# A minibinder against a Chloroflexota cysteine methyltransferase

The starting design is a helical minibinder of 73 residues, set against a cysteine methyltransferase from Chloroflexota.

Target sequence: MPELPTLPDPQAFYAQVWNIVTRIPRGKVASYGQIAKMLTPPAGVDEATFAEFGALWVSNAVAASPNEIPWQRVVNSKGQITERDGVEAKRHQLMLYDEGVPFNPRGRIDMRKYGWNGK

Starting design: MSEEIYREFSRKIDRITRKYERAKSSSELEEIADEIRSLKREIKRKLPEEDVVKFFAELEKISAEMYREFFDF

Predicted starting complex, target first:
């Protein structure tokens, strides 16, 4: 099996991701890559490795979110919901519609208008 | 959560890992990616939060190799 990069302390990393997600305002969204850029590489992970795999690790942390974390406010950089199950994808979409975040006919959020500025 | 359920998930992860090690085609890799997605949903539904993190991190070791091909983020 080829050698894979390892996230050394998943509990600590997931907690950091969840803290950022909690800060996303109602009616705004952030991408997985945006959240990764708001973090410093974990101990034992160099910058090049984090640049390549950080968004992947963030996506996994968001998928693991407890229900009280506003995980629905995280989408990919194209403004798309990444959930592949049709029922769960519709639920995610409806949660965002309830927050005033619409999707265009191609299923994308306008990230210029609804993207969170990180503050 | 019961120790039997915990062992069930560990066995499922081991099986997926072995499938990945033997995979020779993109079709087999697509099937493995679907199994990982399905397993993650089941884990989150059935396990407490601390165990969800543990198992997601284990599955991430497998999926990092397939990351460009089969997982969207």
């Amino acid at each position: 099996m080829p050698e894979l990069p390892t996230l050394p302390d998943p509990q600590a990393f997931y907690a950091q991701v969840w803290n950022i997600v909690t800060r996303i305002p109602r009616g705004k969204v952030a991408s997985y890559g945006q959240i990764a850029k708001m973090l410093t590489p974990p101990a034992g992970v160099d910058e090049a490795t984090f640049a390549e795999f950080g968004a992947l690790w963030v996506s996994n942390a968001v998928a693991a979110s407890p229900n009280e974390i506003p995980w629905q406010r995280v989408v990919n950089s194209k403004g798309q919901i990444t959930e592949r199950d049709g029922v769960e994808a519709k639920r995610h979409q409806l949660m965002l519609y309830d927050e005033g975040v619409p999707f265009n006919p191609r299923g994308r959020i306008d990230m210029r208008k609804y993207g969170w500025n990180g503050k | 959560m019961s120790e039997e359920i915990y062992r069930e998930f560990s066995r499922k992860i081991d099986r997926i890992t072995r499938k990945y090690e033997r995979a020779k085609s993109s079709s087999e890799l697509e099937e493995i990616a679907d199994e990982i997605r399905s397993l993650k949903r089941e884990i989150k539904r059935k396990l407490p939060e601390e165990d969800v993190v543990k198992f997601f991190a284990e599955l991430e070791k497998i999926s990092a190799e397939m990351y460009r091909e089969f997982f969207d983020f």

The binder's third helix supplies most of the interface, running from target Pro10 and Tyr14, past Asn60, to Glu52. Its second helix adds polar contacts, and its terminal Phe73 rests among target Tyr32, Ala55, Leu56 and Ser59.

All structures and effects described here come from computational prediction of the interface, not from measurement. Each trial is compared with the parent sequence, the best design so far, and replacements are dropped unless described as kept.

## Trial 1: Lys40Thr

Binder Lys40, in the second helix, hydrogen-bonds to target Asn60. Predicted binding after Lys40Thr is far worse than that of the parent sequence. The binder has no reliable placement, perhaps because threonine is too short to reach that partner.

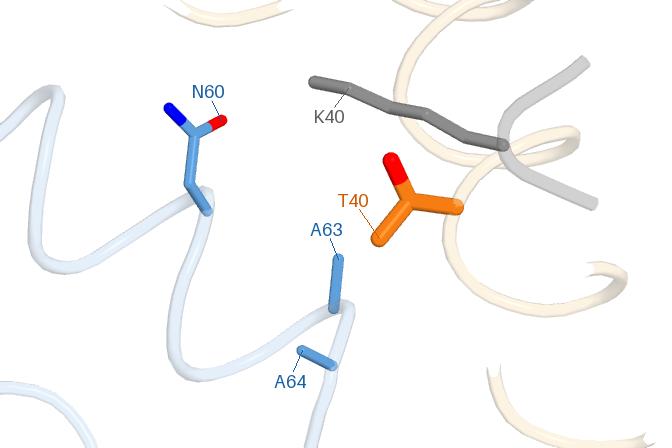
Lys40Thr, with the old side chain gray, the new one orange, and target Asn60, Ala63 and Ala64 blue. Dashes in these pictures mark polar contacts in a single prediction; the text follows the consensus of the predictions, so the two can differ.

## Trial 2: Lys44Asn and Glu60Arg

Binder Lys44, in the second helix, hydrogen-bonds to the backbone of target Ala63 and Ser65. Glu60, in the third, lies against target Trp57 and bonds to Asn60. With both replacements, the binder is predicted to stick far worse. Its position becomes uncertain, and either the shortening or the charge reversal could be responsible.

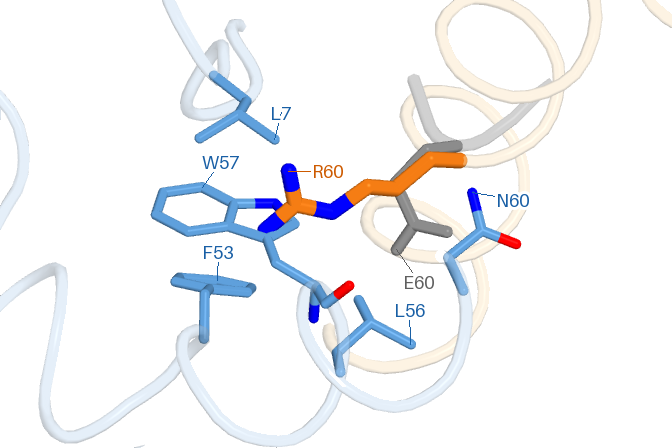
Glu60Arg overlaid on the parent's pose, near target Leu56, Trp57 and Asn60.

## Trial 3: Lys54His

Lys54, in the binder's third helix, only grazes target Gln11. Introducing Lys54His leaves predicted affinity about unchanged. Histidine makes the same marginal contact, suggesting that this position contributes little.

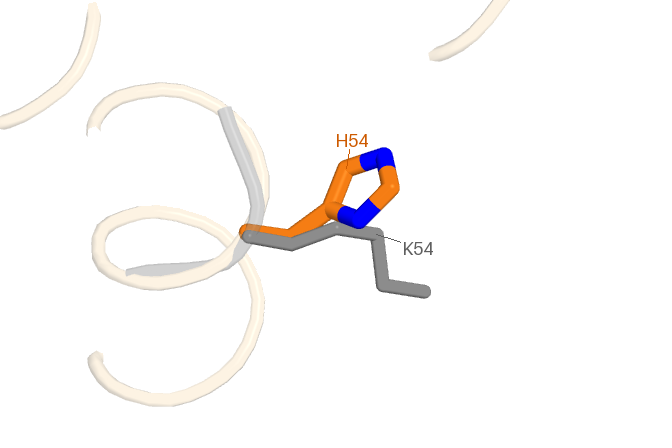
Lys54His, with no target residue near enough to draw.

## Trial 4: Lys40Asn

This replacement puts a short amide where binder Lys40 bonds to target Asn60. Computed binding is far worse than the parent's, with no dependable arrangement of the complex. Asparagine can form hydrogen bonds, so insufficient reach is again a likely cause.

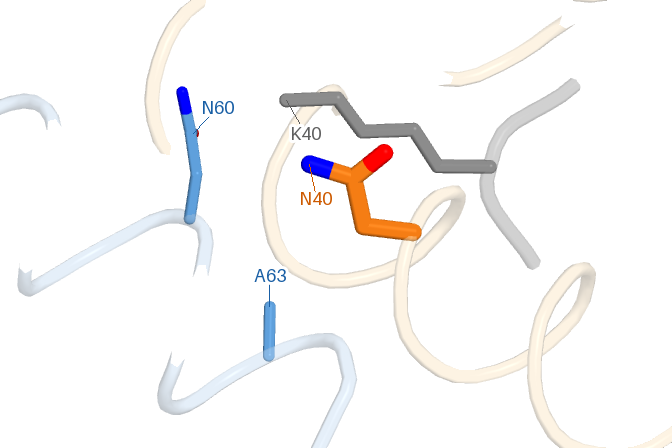
Lys40Asn beside target Asn60 and Ala63.

## Trial 5: Tyr67Leu

Binder Tyr67, late in the third helix, bonds to the backbone of target Glu52 and leans on Leu56. The leucine variant is expected to stick far worse than the parent sequence. It finds no clear docking position, possibly because leucine lacks both the broad ring and a polar tip.

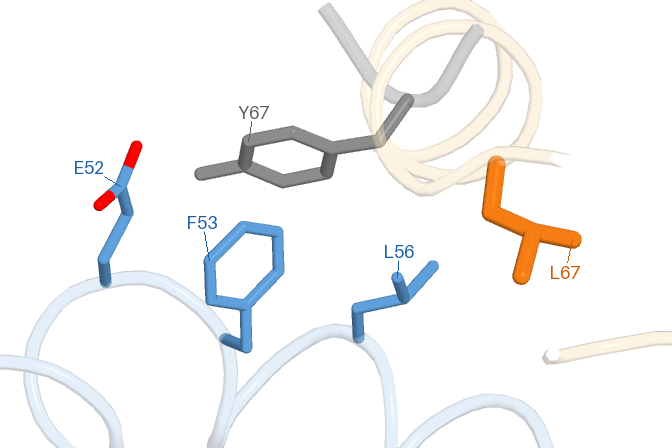
Tyr67Leu overlaid on the parent's pose, with target Glu52, Phe53 and Leu56.

## Trial 6: Lys44Tyr, Phe70Gln and Phe73Gln

Binder Lys44 bonds to the target backbone, Phe70 brushes target Arg84, and Phe73 fills the patch around target Tyr32. Together the replacements greatly decrease predicted affinity, leaving the binding geometry unresolved. Making the terminal residue polar may cost hydrophobic packing, but its share cannot be separated.

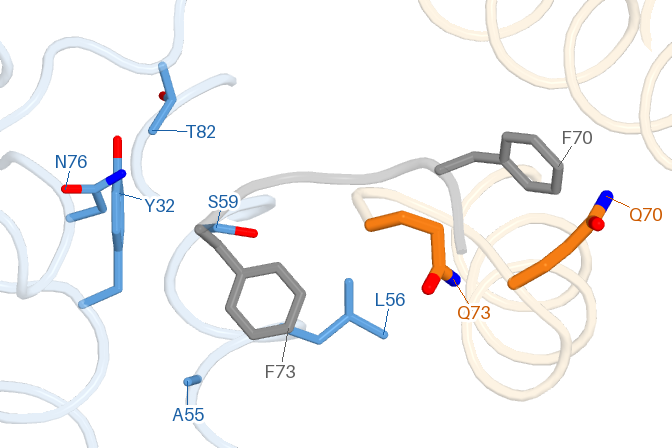
Phe73Gln and Phe70Gln overlaid on the parent's pose, near target Tyr32, Leu56 and Thr82.

## Trial 7: Phe73Met

Binder Phe73 sits against target Tyr32, Ala55, Leu56 and Ser59. Modelled binding after Phe73Met is worse than the parent's. Methionine makes no lasting contact here, suggesting that its flexible chain settles less readily than the ring.

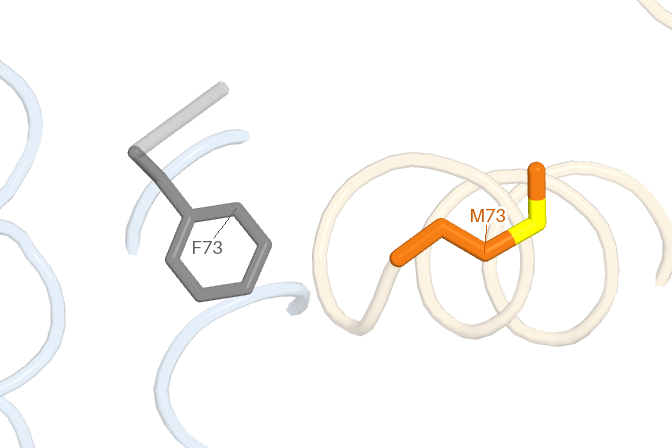
Phe73Met, with the parent binder overlaid on the new pose and no target residue near enough to draw.

## Trial 8: Val53Ile, Glu60Met and Phe73Leu

Binder Val53 touches target Pro10, Gln11, Tyr14 and Trp18, Glu60 bonds to target Asn60, and Phe73 occupies the target's Tyr32 patch. The triple variant is predicted to stick worse than the parent sequence.

Binder Ile53 and Leu73 preserve the packing, and Leu73 adds a backbone hydrogen bond to target Ser77. Binder Met60 still packs but loses its hydrogen bond, a plausible though unisolated cause.

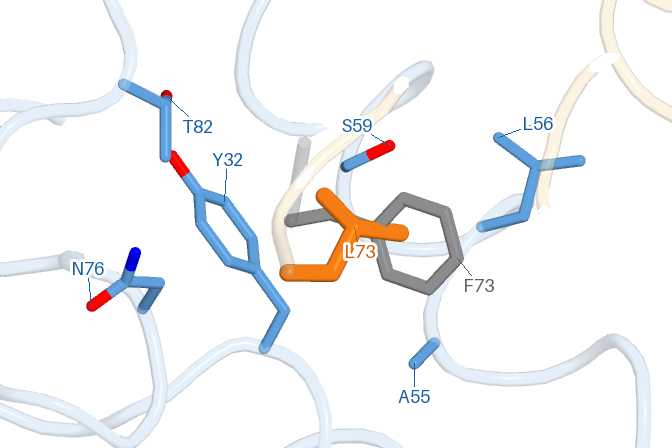
Phe73Leu among target Tyr32, Ala55, Leu56 and Ser59.

## Trial 9: Glu30Arg and Lys61Pro

Binder Glu30, in the second helix, has no consistent partner, while Lys61, in the third, skims target Met1, Leu4 and Thr6. Introducing both replacements increases predicted affinity, and they are kept.

Binder Arg30 lies near the like-charged target Arg84, and Pro61 only grazes target Leu4, so their contacts do not explain the gain. Elsewhere, binder Glu60 gains a hydrogen bond to target Tyr14 and Asp72 a salt bridge to target Lys78, while binder Ala64 leaves target Phe53. Proline may subtly reshape the helix.

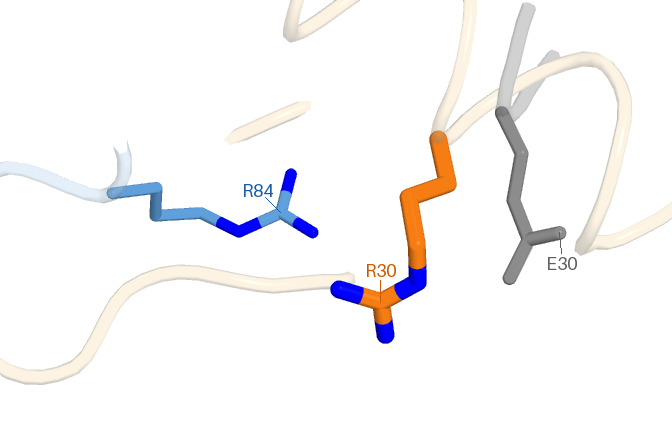
Glu30Arg beside target Arg84.

## Trial 10: Ala57Trp and Phe73Met

Binder Ala57, in the third helix, touches target Pro10, and Phe73 occupies the target's Tyr32 patch. Predicted binding after both replacements is worse than the parent's.

Binder Met73 retains the terminal contacts this time, and the new tryptophan reaches target Thr6, Leu7, Pro10 and Trp57. However, binder Phe56 and Glu60 both lose target Tyr14. The bulky ring may displace them, though methionine could also contribute.

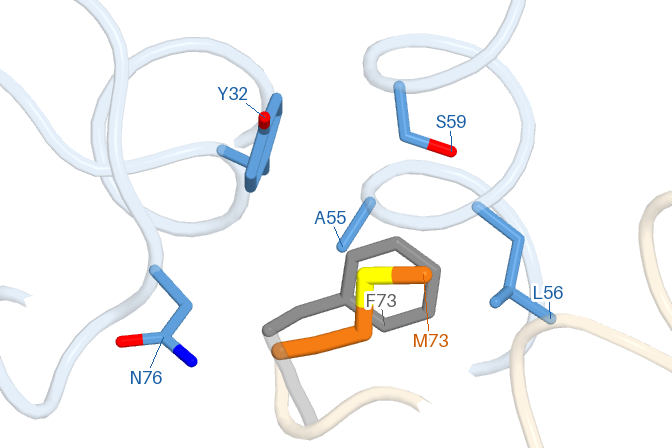
Phe73Met among target Tyr32, Ala55, Leu56 and Ser59.

## Trial 11: Arg41Lys, Val52Ile and Phe56Asn

Binder Arg41 forms a salt bridge with target Glu83, Val52 touches target Ala64, and Phe56 covers target Tyr14, Asn60, Ala63 and Ala64. The binder bearing all three replacements is expected to stick far worse, and it cannot be placed with confidence. Losing the central aromatic ring is a likely cause, though untested alone.

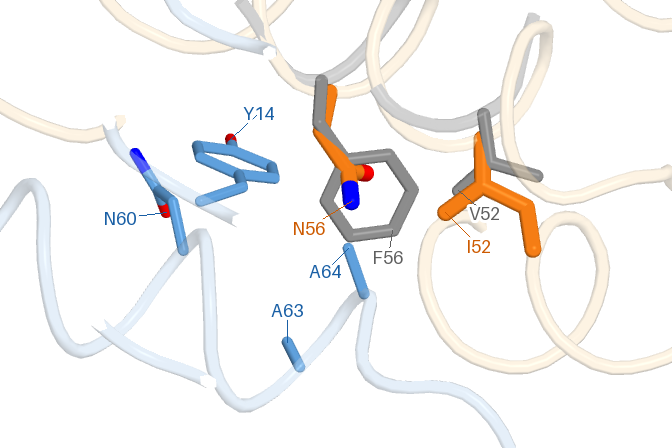
Phe56Asn and Val52Ile with target Tyr14, Asn60, Ala63 and Ala64.

## Trial 12: Glu60Asp

Binder Glu60 hydrogen-bonds to target Tyr14 and Asn60. Introducing Glu60Asp sharply decreases computed affinity, and no well-defined complex emerges. Aspartate preserves the charge but is one carbon shorter, so reach appears to matter.

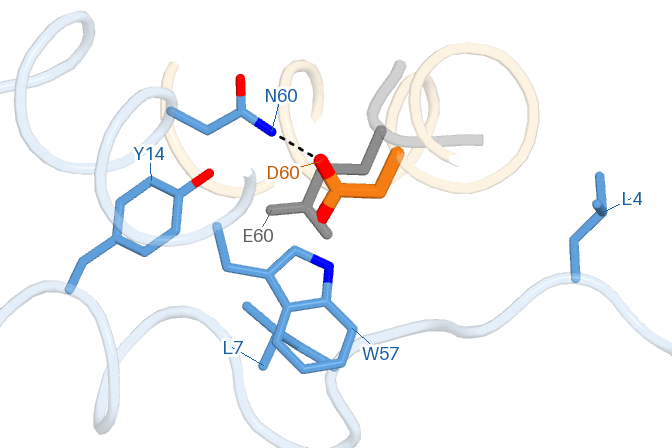
Glu60Asp near target Tyr14, Trp57 and Asn60.

## Trial 13: Lys44Arg and Tyr67Glu

Binder Lys44 bonds to the backbone of target Ala63 and Ser65, and Tyr67 rests on target Leu56. Modelled binding after the two replacements is worse than the parent's.

Binder Arg44 retains those bonds and adds one to target Asn67, while Arg41 switches its salt bridge from target Glu83 to Glu88. Binder Glu67 still touches target Leu56, but a carboxylate probably suits that nonpolar neighbour less than a ring does.

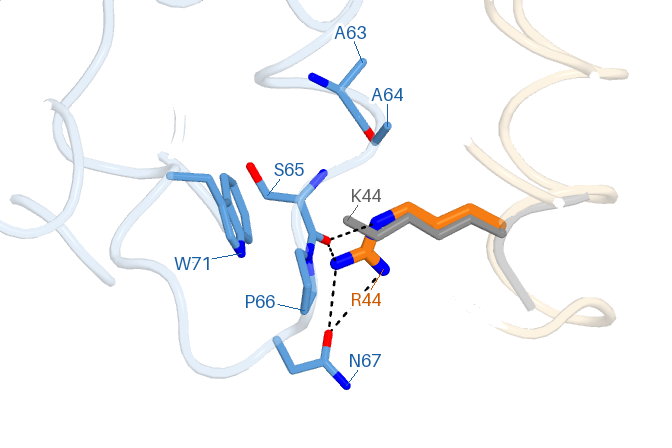
Lys44Arg near target Ala63, Ser65 and Asn67.

## Trial 14: Lys44Met, Arg68Leu and Phe71Ile

Binder Lys44 bonds to the target backbone, Arg68 pairs with target Glu52, and Phe71, in the tail, touches target Thr82. This variant is predicted to stick worse than the parent sequence.

Binder Met44 retains only packing against target Ala64, Leu68 cannot form the salt bridge, and Ile71 has no stable contact. Binder Arg37 and Arg41 also lose target Arg84 and Glu83, respectively. The lost polar links probably add up.

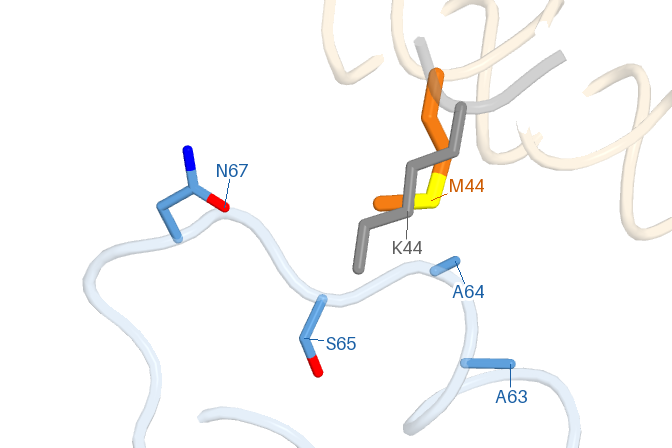
Lys44Met near target Ala63, Ala64 and Ser65.

## Trial 15: Glu60Leu

This replacement puts a nonpolar side chain where binder Glu60 bonds to target Tyr14 and Asn60. It greatly decreases predicted affinity and leaves the binder's placement in doubt. Leucine can form neither bond, which supports a need for a polar tip here.

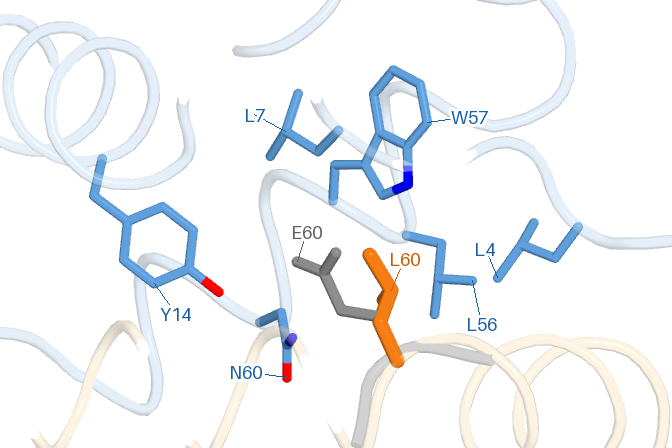
Glu60Leu near target Tyr14, Trp57 and Asn60.

## Trial 16: Lys40Gln, Val53Ile and Phe73Leu

Binder Lys40 bonds to target Asn60, Val53 lies against the target helix bearing Tyr14, and Phe73 fills the target's Tyr32 patch. Predicted binding after these replacements is better than the parent's, and all three are kept.

Binder Gln40 preserves its bond, consistent with glutamine reaching further than threonine or asparagine. Ile53 and Leu73 maintain the packing, and Leu73 adds backbone bonds to target Tyr32 and Gly33. Binder Arg37 leaves target Arg84 to pair with Glu83, and binder Ser63 gains a bond to target Asn60. Two of these replacements also appear in trial 8, which points to Glu60Met as the liability there, although the parents differ.

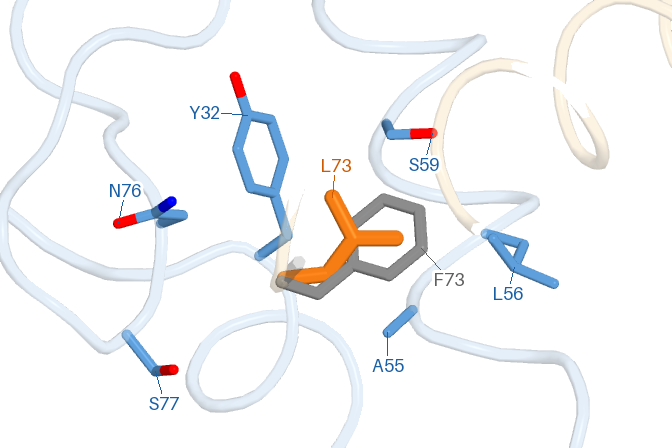
Phe73Leu with target Tyr32, Leu56 and Ser77.

## Trial 17: Ile53Val, Glu60Met and Ser63Glu

Binder Ile53 touches target Pro10, Gln11, Tyr14 and Trp18, Glu60 bonds to target Tyr14, and Ser63 bonds to target Asn60. The binder bearing these replacements is expected to stick far worse.

Binder Val53 has the same neighbours, and Glu63 preserves its bond while touching target Leu56. Met60 trades its hydrogen bond for packing against target Leu7 and Trp57, and binder Gln40 and Arg37 lose their polar links. Disruption of this network probably outweighs the added packing.

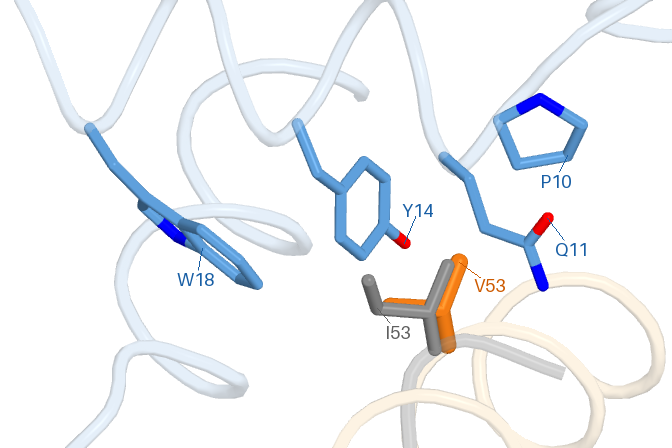
Ile53Val against target Pro10, Gln11, Tyr14 and Trp18.

## Trial 18: Ser63Gln

Binder Ser63, in the third helix, hydrogen-bonds to target Asn60. Introducing Ser63Gln increases predicted affinity, and it is kept.

Glutamine preserves the bond and also lies against target Leu56. Binder Arg37 exchanges its salt bridge for hydrogen bonds to target Ser59 and Asn60, and binder Asp34 meets target Arg84. The longer neutral side chain seems to add packing while supporting the polar network.

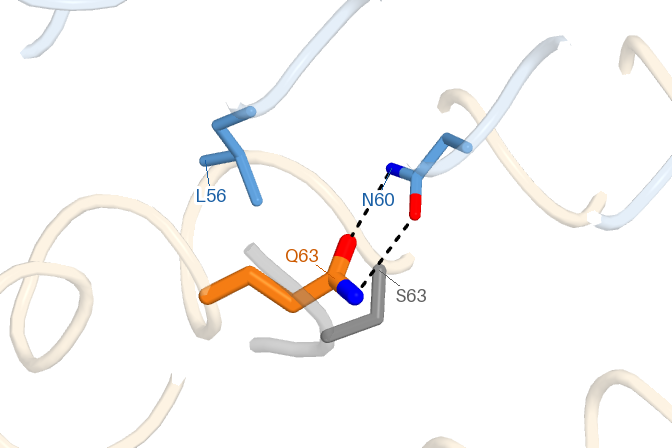
Ser63Gln with target Leu56 and Asn60.

## The final design and what the target favors

The best design comes from trial 18 and is predicted to bind far better than the start, with a confidently modelled interface. It carries Glu30Arg, Lys40Gln, Val53Ile, Lys61Pro, Ser63Gln and Phe73Leu, of which only Ser63Gln is tested alone.

Final design: MSEEIYREFSRKIDRITRKYERAKSSSELREIADEIRSLQREIKRKLPEEDVIKFFAELEPIQAEMYREFFDL

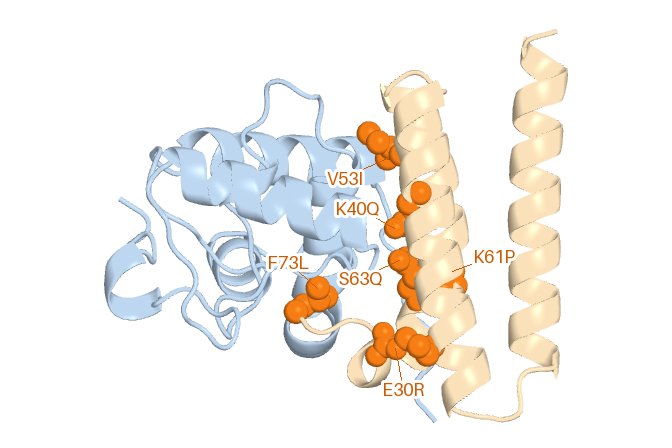
The final complex, with the target pale blue, the binder pale orange and side chains that differ from the start as orange spheres.

The predictions favor long polar side chains around target Asn60, supplied by binder Arg37, Gln40, Glu60 and Gln63. Lysine also serves at position 40, but every variant that replaces Glu60 fares worse.

Hydrophobic packing is favored on both sides of this network. On one side, binder Phe56 and valine or isoleucine at 53 cover target Tyr14. On the other, binder Tyr67 and leucine or phenylalanine at 73 meet target Leu56. At the edges, the predictions support a long hydrogen-bond donor at binder position 44 and a positive charge at 68 facing target Glu52, though that evidence comes from combined replacements.

The predictions argue against shortening binder residues 40 or 60, making 60 nonpolar, removing the ring at 67 or placing methionine at 73. Less directly, they also disfavor a small polar residue at 56 and a bulky one at 57.